An arginine on a loop of 5-hydroxyisourate hydrolase stands out at this site, ringed by the backbone of a nanobody's CDR3. Beside it lie strands bearing histidines, leucines and other uncharged side chains.

The target: MSHVTTHVLDSVHGRPAAGLSVRLLHGDVEVATGVTDADGRVSSLGPDQLHEGTYQLVFATGAWFADRGIATFYPEVRIAFGVDGDPHYHVPLLLSPFGYSTYRGS

The starting nanobody: EVQLLESGGGEVQPGGSLRLSCAASGFTFSSSIMSWYRQAPGKQREWVSVINPGGHKAYAESVKGRFTISRDNAKNTLYLQMSSLRAEDTAVYYCVRIVDEDGYTHGDFEFYWGQGTLVTVKP

Predicted starting complex, target first:
Amino acid sequence: MSHVTTHVLDSVHGRPAAGLSVRLLHGDVEVATGVTDADGRVSSLGPDQLHEGTYQLVFATGAWFADRGIATFYPEVRIAFGVDGDPHYHVPLLLSPFGYSTYRGS
Amino acid sequence: EVQLLESGGGEVQPGGSLRLSCAASGFTFSSSIMSWYRQAPGKQREWVSVINPGGHKAYAESVKGRFTISRDNAKNTLYLQMSSLRAEDTAVYYCVRIVDEDGYTHGDFEFYWGQGTLVTVKP
Repeated sequence: MSHVTTHVLDSVHGRPAAGLSVRLLHGDVEVATGVTDADGRVSSLGPDQLHEGTYQLVFATGAWFADRGIATFYPEVRIAFGVDGDPHYHVPLLLSPFGYSTYRGS
Repeated sequence: EVQLLESGGGEVQPGGSLRLSCAASGFTFSSSIMSWYRQAPGKQREWVSVINPGGHKAYAESVKGRFTISRDNAKNTLYLQMSSLRAEDTAVYYCVRIVDEDGYTHGDFEFYWGQGTLVTVKP
């Protein structure tokens, strides 16, 4: 199981956001990529153990909305978070065209 | 068991204000994602607003600047302050708890819905 996981909700429709591209970065270096599945999850997003440091998840929200004919304020969403010795990090995204929310999942 | 009980709905004139409340029980409210959805007669259910455990808020474009979501963790209560109400705001408003199971590679978001409270903005 990847050290970092995510889960994306299409808040407007109350359903998972499937087919959304996600990148995991450490600094400027891309560590992993994935695409959300039918459940809005990415089954593998990098190694089982990450080095300590600051990471970003980058969600290709602009392209995702554009494919669906929906205007959005967000060409992408970036979420920075720290990795510092916990066994797992869940970083979900609650997404709408003009608003989003994130939190550390349990 | 999860219980969500909305109140504060009623009839109001255009331009008026209402405050909706949702009394929550059966789960740890302070760590939960809470949301409001609404459904107008003959329309699909639509998202209104969300508030995460840290207090970060997001709104649908149609209500931004007029509605304010808030929570009182001491009272296990979610609020929606509605102002400058319009006829198109007429709907049943639902309190919603959104659950995302950590650490799993499968499974959808789970939604727990209240029974709803009716808001009618008179013509």

The structures, and every judgment of whether a change helps, hurts or preserves binding, come from computation rather than measurement. Numbering runs sequentially along each chain, not by an antibody scheme.

## Glutamate at 105

Glutamate in place of the binder's Thr105 is predicted to be neutral. This CDR3 threonine only grazes the target's Asp37, Arg41 and Ser43, and glutamate finds no lasting partner, so there seems little to lose. The starting design remains the running best.

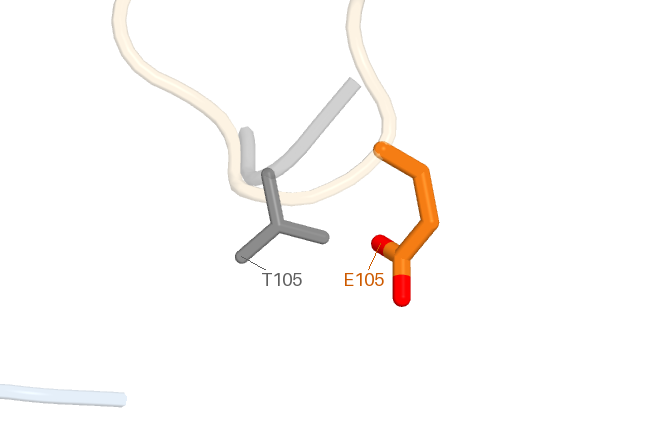
Glutamate (orange) in place of Thr105 (gray), with the old binder laid onto the new pose and no target residue (otherwise blue) near enough to draw. The close-ups each come from a single predicted structure, whose polar contacts are dashed; the discussion ignores those that don't recur across predictions.

## Threonine at 58

With threonine in place of Ala58 in CDR2, the modelled interaction gets much stronger. Both side chains rest against the target's Gly99 and Tyr100, and the branched threonine may fill that space better. Elsewhere, binder Phe109 gains target Pro16 while some other contacts lapse, so the contacts do not fully explain the size of the gain. Thr58 is carried forward.

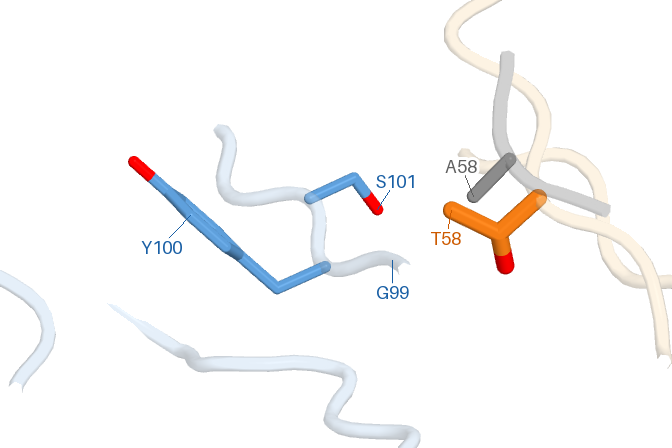
Threonine in place of Ala58, with target Gly99, Tyr100 and Ser101.

## Tyrosine at 101, arginine at 109

A CDR3 mutant with tyrosine in place of Glu101 and arginine in place of Phe109 badly underperforms the running best in silico. Position 101 keeps its backbone hydrogen bond to target Arg41. Phe109 lies against the target's His7, Val8, Leu9 and Pro16, whereas arginine settles nowhere and the binder shifts. A charge probably suits this largely nonpolar patch poorly, though the changes are not separated.

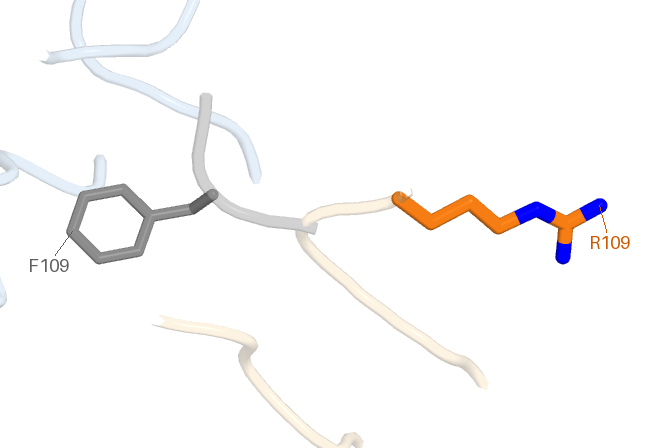
Arginine in place of Phe109, with the old binder laid onto the new pose and no target residue in range.

## Histidine at 52

Histidine in place of Asn52 in CDR2 is predicted to be severely damaging. The asparagine hydrogen-bonds to the target's Ser101 and Thr102 backbone and leans on its Tyr103. The mutant cannot be placed reliably on the target, perhaps because a ring is too bulky to reproduce the amide's bonding geometry.

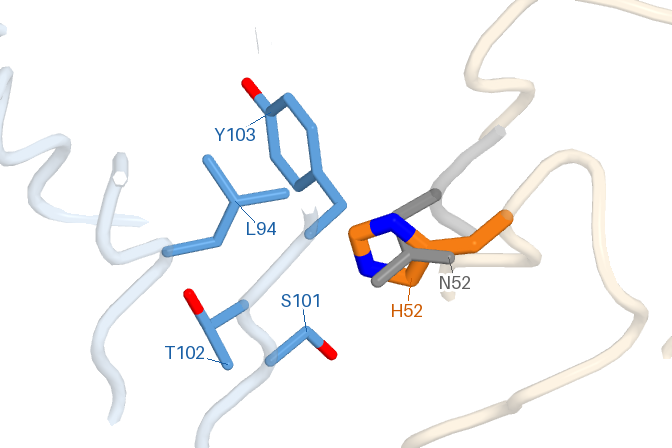
Histidine in place of Asn52, with target Leu94, Ser101, Thr102 and Tyr103.

## Serine at 52, tyrosine at 107

The modelled interaction gets far weaker with serine in place of the binder's Asn52 and tyrosine in place of its Gly107. Serine loses the asparagine's hydrogen bonds, presumably for lack of reach. In CDR3, Tyr107 keeps the backbone bond to target Arg41 but trades the one to Asp39 for simple packing. Either change could be responsible.

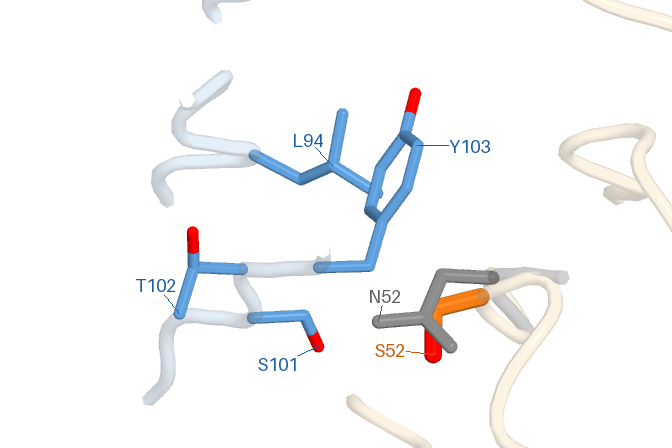
Serine in place of Asn52, with target Leu94, Ser101, Thr102 and Tyr103.

## Histidine at 100

Histidine in place of Asp100 in CDR3 is predicted to be highly deleterious. The aspartate hydrogen-bonds to the target's His7 and His90 and forms a salt bridge with its Arg41, a natural setting for a carboxylate. Histidine is larger and lacks the negative charge, which may be why no dependable binding arrangement emerges.

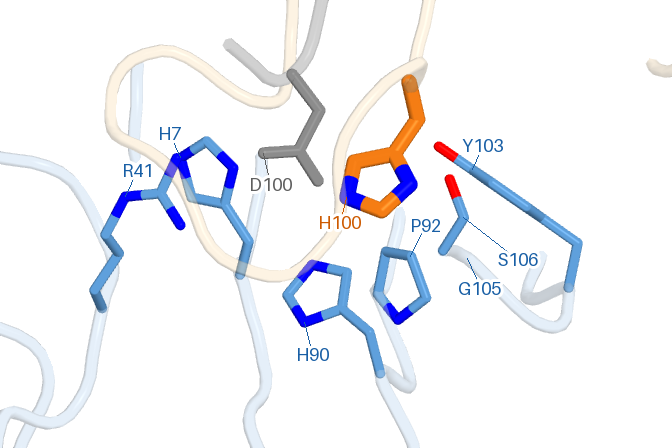
Histidine in place of Asp100, with target residues including His7, Arg41 and His90.

## Glycine at 100

Glycine in place of the binder's Asp100 also underperforms in silico by a wide margin. Its backbone bonds to the target's His7 and Arg41, and its loop neighbours find new contacts, but the salt bridge and the bond to target His90 are gone. Backbone bonding apparently cannot stand in for the carboxylate.

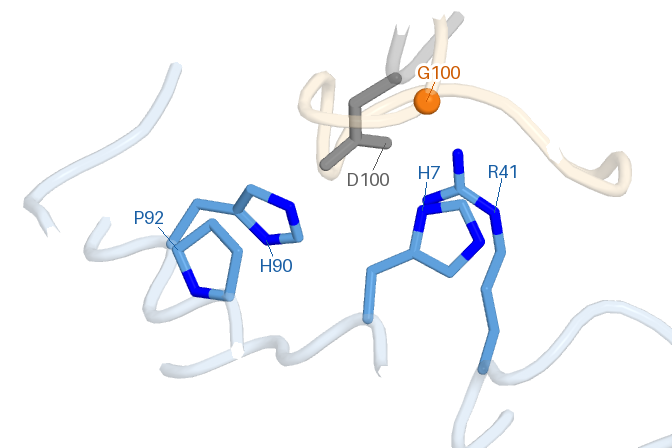
Glycine in place of Asp100, with target His7, Arg41, His90 and Pro92.

## Glycine at 102, glutamate at 104

Together, glycine in place of Asp102 and glutamate in place of Tyr104, both in CDR3, are predicted to be beneficial. In the running best, Asp102 has no stable partner, and glycine merely brushes the surface. Tyr104 touches the target's Thr5, His88, His90 and Ser106; glutamate gives these up and keeps only the backbone bond to Arg41. The contacts do not explain the gain, and neither change can be credited alone. Both join Thr58 in the running best.

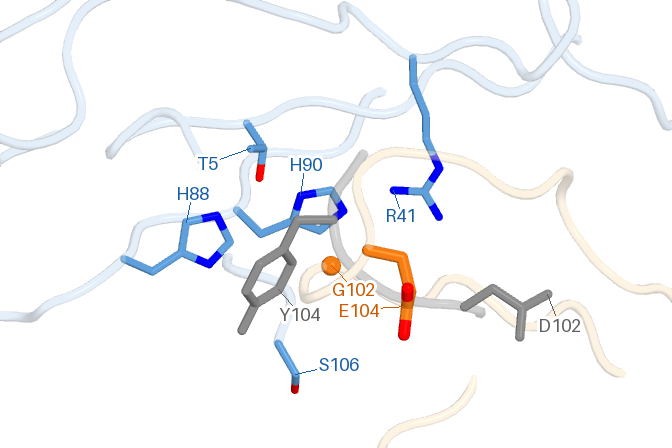
Glutamate in place of Tyr104 and glycine in place of Asp102, with target Thr5, Arg41, His88, His90 and Ser106.

## Serine at 100

With serine in place of the binder's Asp100, the modelled interaction gets much weaker. Serine preserves the hydrogen bonds to target His7 and His90 but cannot form the salt bridge with Arg41. Read alongside histidine and glycine, this points to the negative charge as the feature that matters.

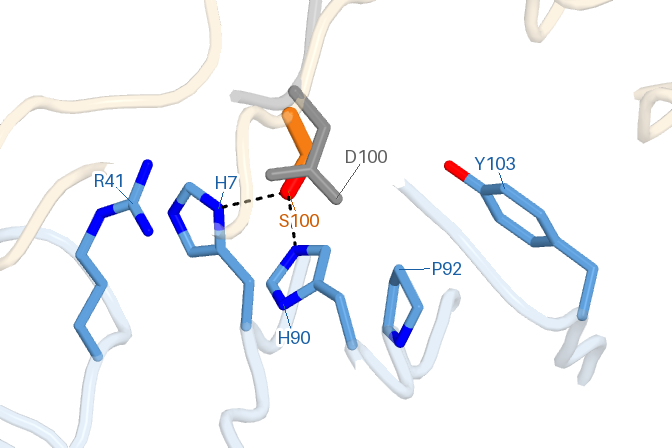
Serine in place of Asp100, with target His7, Arg41, His90, Pro92 and Tyr103.

## Aspartate at 104, asparagine at 109

Aspartate in place of Glu104 with asparagine in place of Phe109 is predicted to be very damaging. Neither new CDR3 residue holds on to the target, and the binder moves. Both mutants lacking Phe109 thus lose its contact with the patch around target Leu9, which implicates the ring, although each carries a second change.

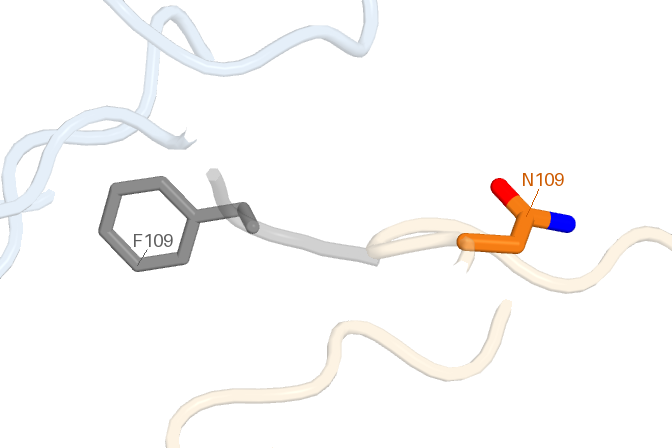
Asparagine in place of Phe109, with the old binder laid onto the new pose and no target residue in range.

## Valine at 54

Valine in place of Gly54 in CDR2 outperforms the running best in silico. Glycine makes no persistent contact, while valine reaches the target's Tyr103, already touched by the binder's Ile33 and Asn52. Added nonpolar surface against that aromatic side chain is the likely benefit. Val54 is carried forward.

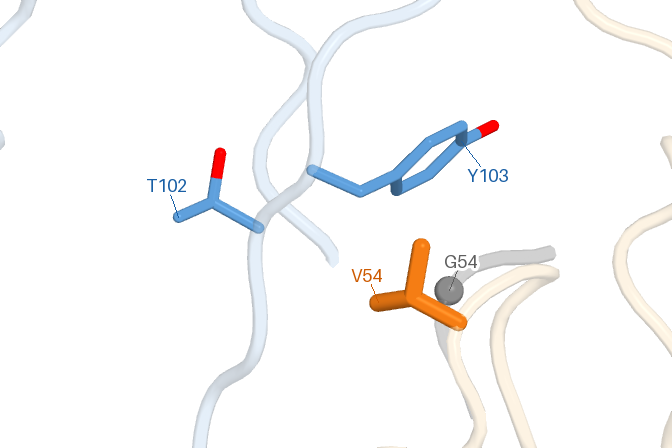
Valine in place of Gly54, with target Thr102 and Tyr103.

## Aspartate at 106

Aspartate in place of His106 in CDR3 is predicted to be tolerated, without gain. Binder positions 104 and 106 lose their backbone bonds to target Arg41, but Thr105 picks one up, suggesting that the loop can regroup around the arginine. The running best keeps His106.

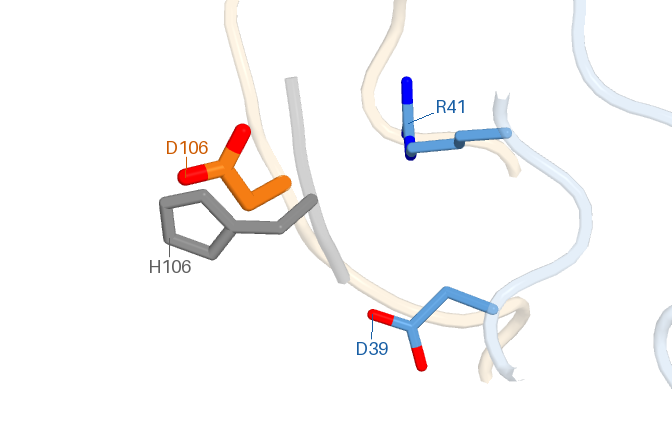
Aspartate in place of His106, with target Asp39 and Arg41.

## Glutamate at 105, glycine at 108

The modelled interaction is about unchanged with glutamate in place of Thr105 and glycine in place of Asp108. These CDR3 positions loosen their contacts with the target's Met1 and Pro16, respectively. Removing Asp108 also takes a negative charge away from target Asp39, so relieved repulsion may offset lost packing. Neither change is kept.

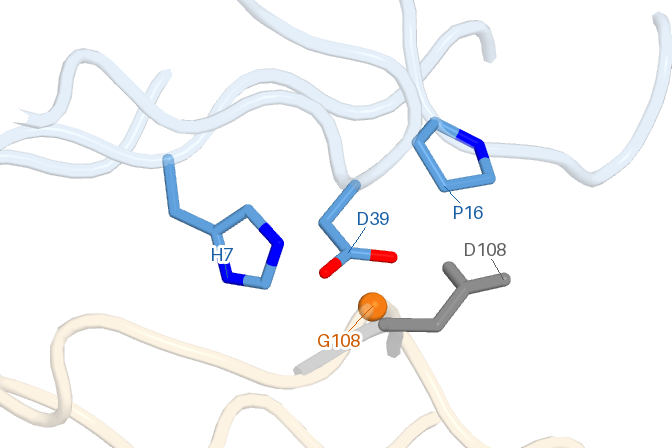
Glycine in place of Asp108, with target His7, Pro16 and Asp39.

## Leucine at 33 and 111

Leucine in place of both Ile33 in CDR1 and Phe111 in CDR3 is predicted to be strongly deleterious. Leu33 still meets the target's Leu94 and Tyr103, but binder Val54 loses touch with that tyrosine. Leu111 keeps target Gly14 and no longer reaches Leu9. Shape seems to matter as well as hydrophobicity, though the blame cannot be divided.

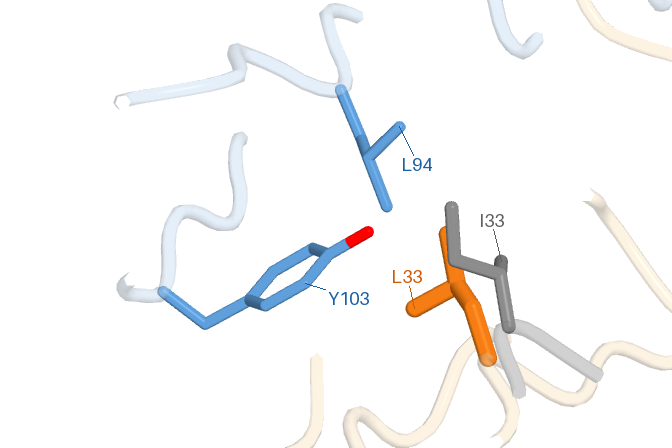
Leucine in place of Ile33, with target Leu94 and Tyr103.

## Glutamate at 105, revisited

Glutamate in place of the binder's Thr105, now alone on the current running best, is predicted to be neutral. Either side chain lies against target Met1, so the position appears indifferent to the swap. Threonine stays.

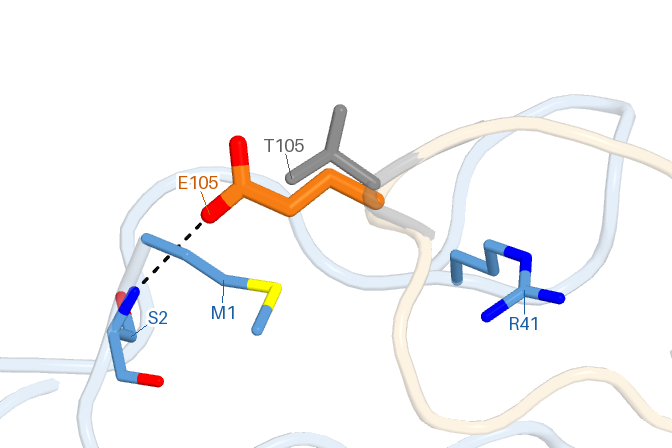
Glutamate in place of Thr105, with target Met1, Ser2 and Arg41.

## Leucine at 101

A mutant with leucine in place of Glu101 in CDR3 roughly matches the running best in silico. Backbone bonds to target Arg41 lapse here and further along the loop, while binder Thr105 gains one. These bonds look individually dispensable, and the change is not adopted.

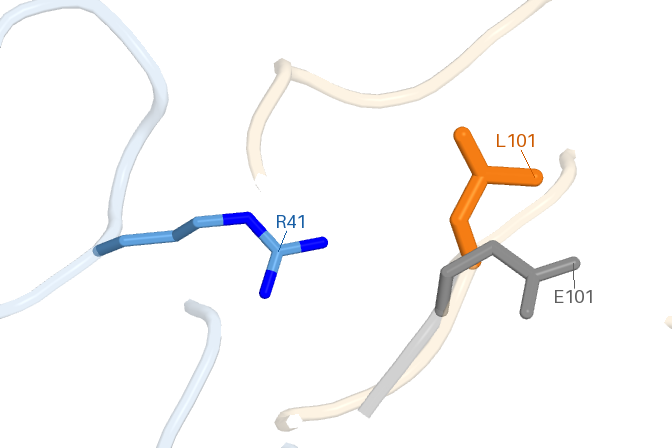
Leucine in place of Glu101, with target Arg41.

## What the target wants

The overall best design carries Val54, Thr58, Gly102 and Glu104. It far outperforms the start in silico, and its interface is modelled with confidence.

Its sequence: EVQLLESGGGEVQPGGSLRLSCAASGFTFSSSIMSWYRQAPGKQREWVSVINPVGHKTYAESVKGRFTISRDNAKNTLYLQMSSLRAEDTAVYYCVRIVDEGGETHGDFEFYWGQGTLVTVKP

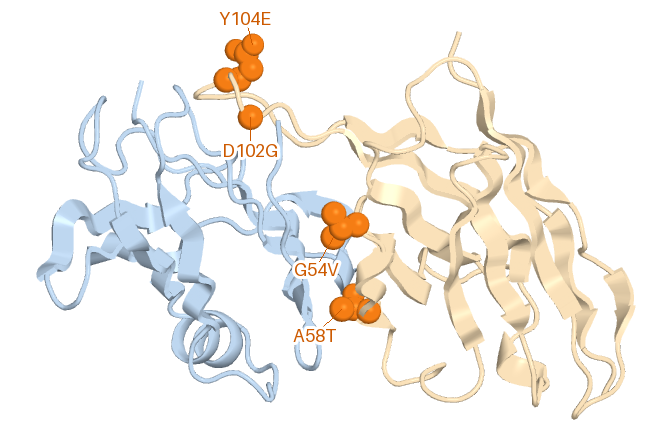
The whole final complex, with the target pale blue, the binder pale orange and side chains that differ from the start as orange spheres.

The predictions favor aspartate at binder position 100, pairing with the target's Arg41 and bonding to its His7 and His90. They favor asparagine at 52, sized to bond with target Ser101 and Thr102. They also support phenylalanines at 109 and 111 over the patch around target Leu9, and isoleucine at 33, though that evidence comes from paired changes.

In CDR2, modest added bulk is predicted to be advantageous: valine at 54 against target Tyr103, and threonine at 58 against target Gly99 and Tyr100. In CDR3, Gly102 and Glu104 are favored as a pair, while 101, 105 and 106 accept the substitutions tried, probably because this stretch holds the target mainly through an adaptable backbone. The predictions argue against removing the charge at binder position 100, resizing the side chain at 52, putting a polar or charged residue at 109, or assuming that one hydrophobic side chain can replace another.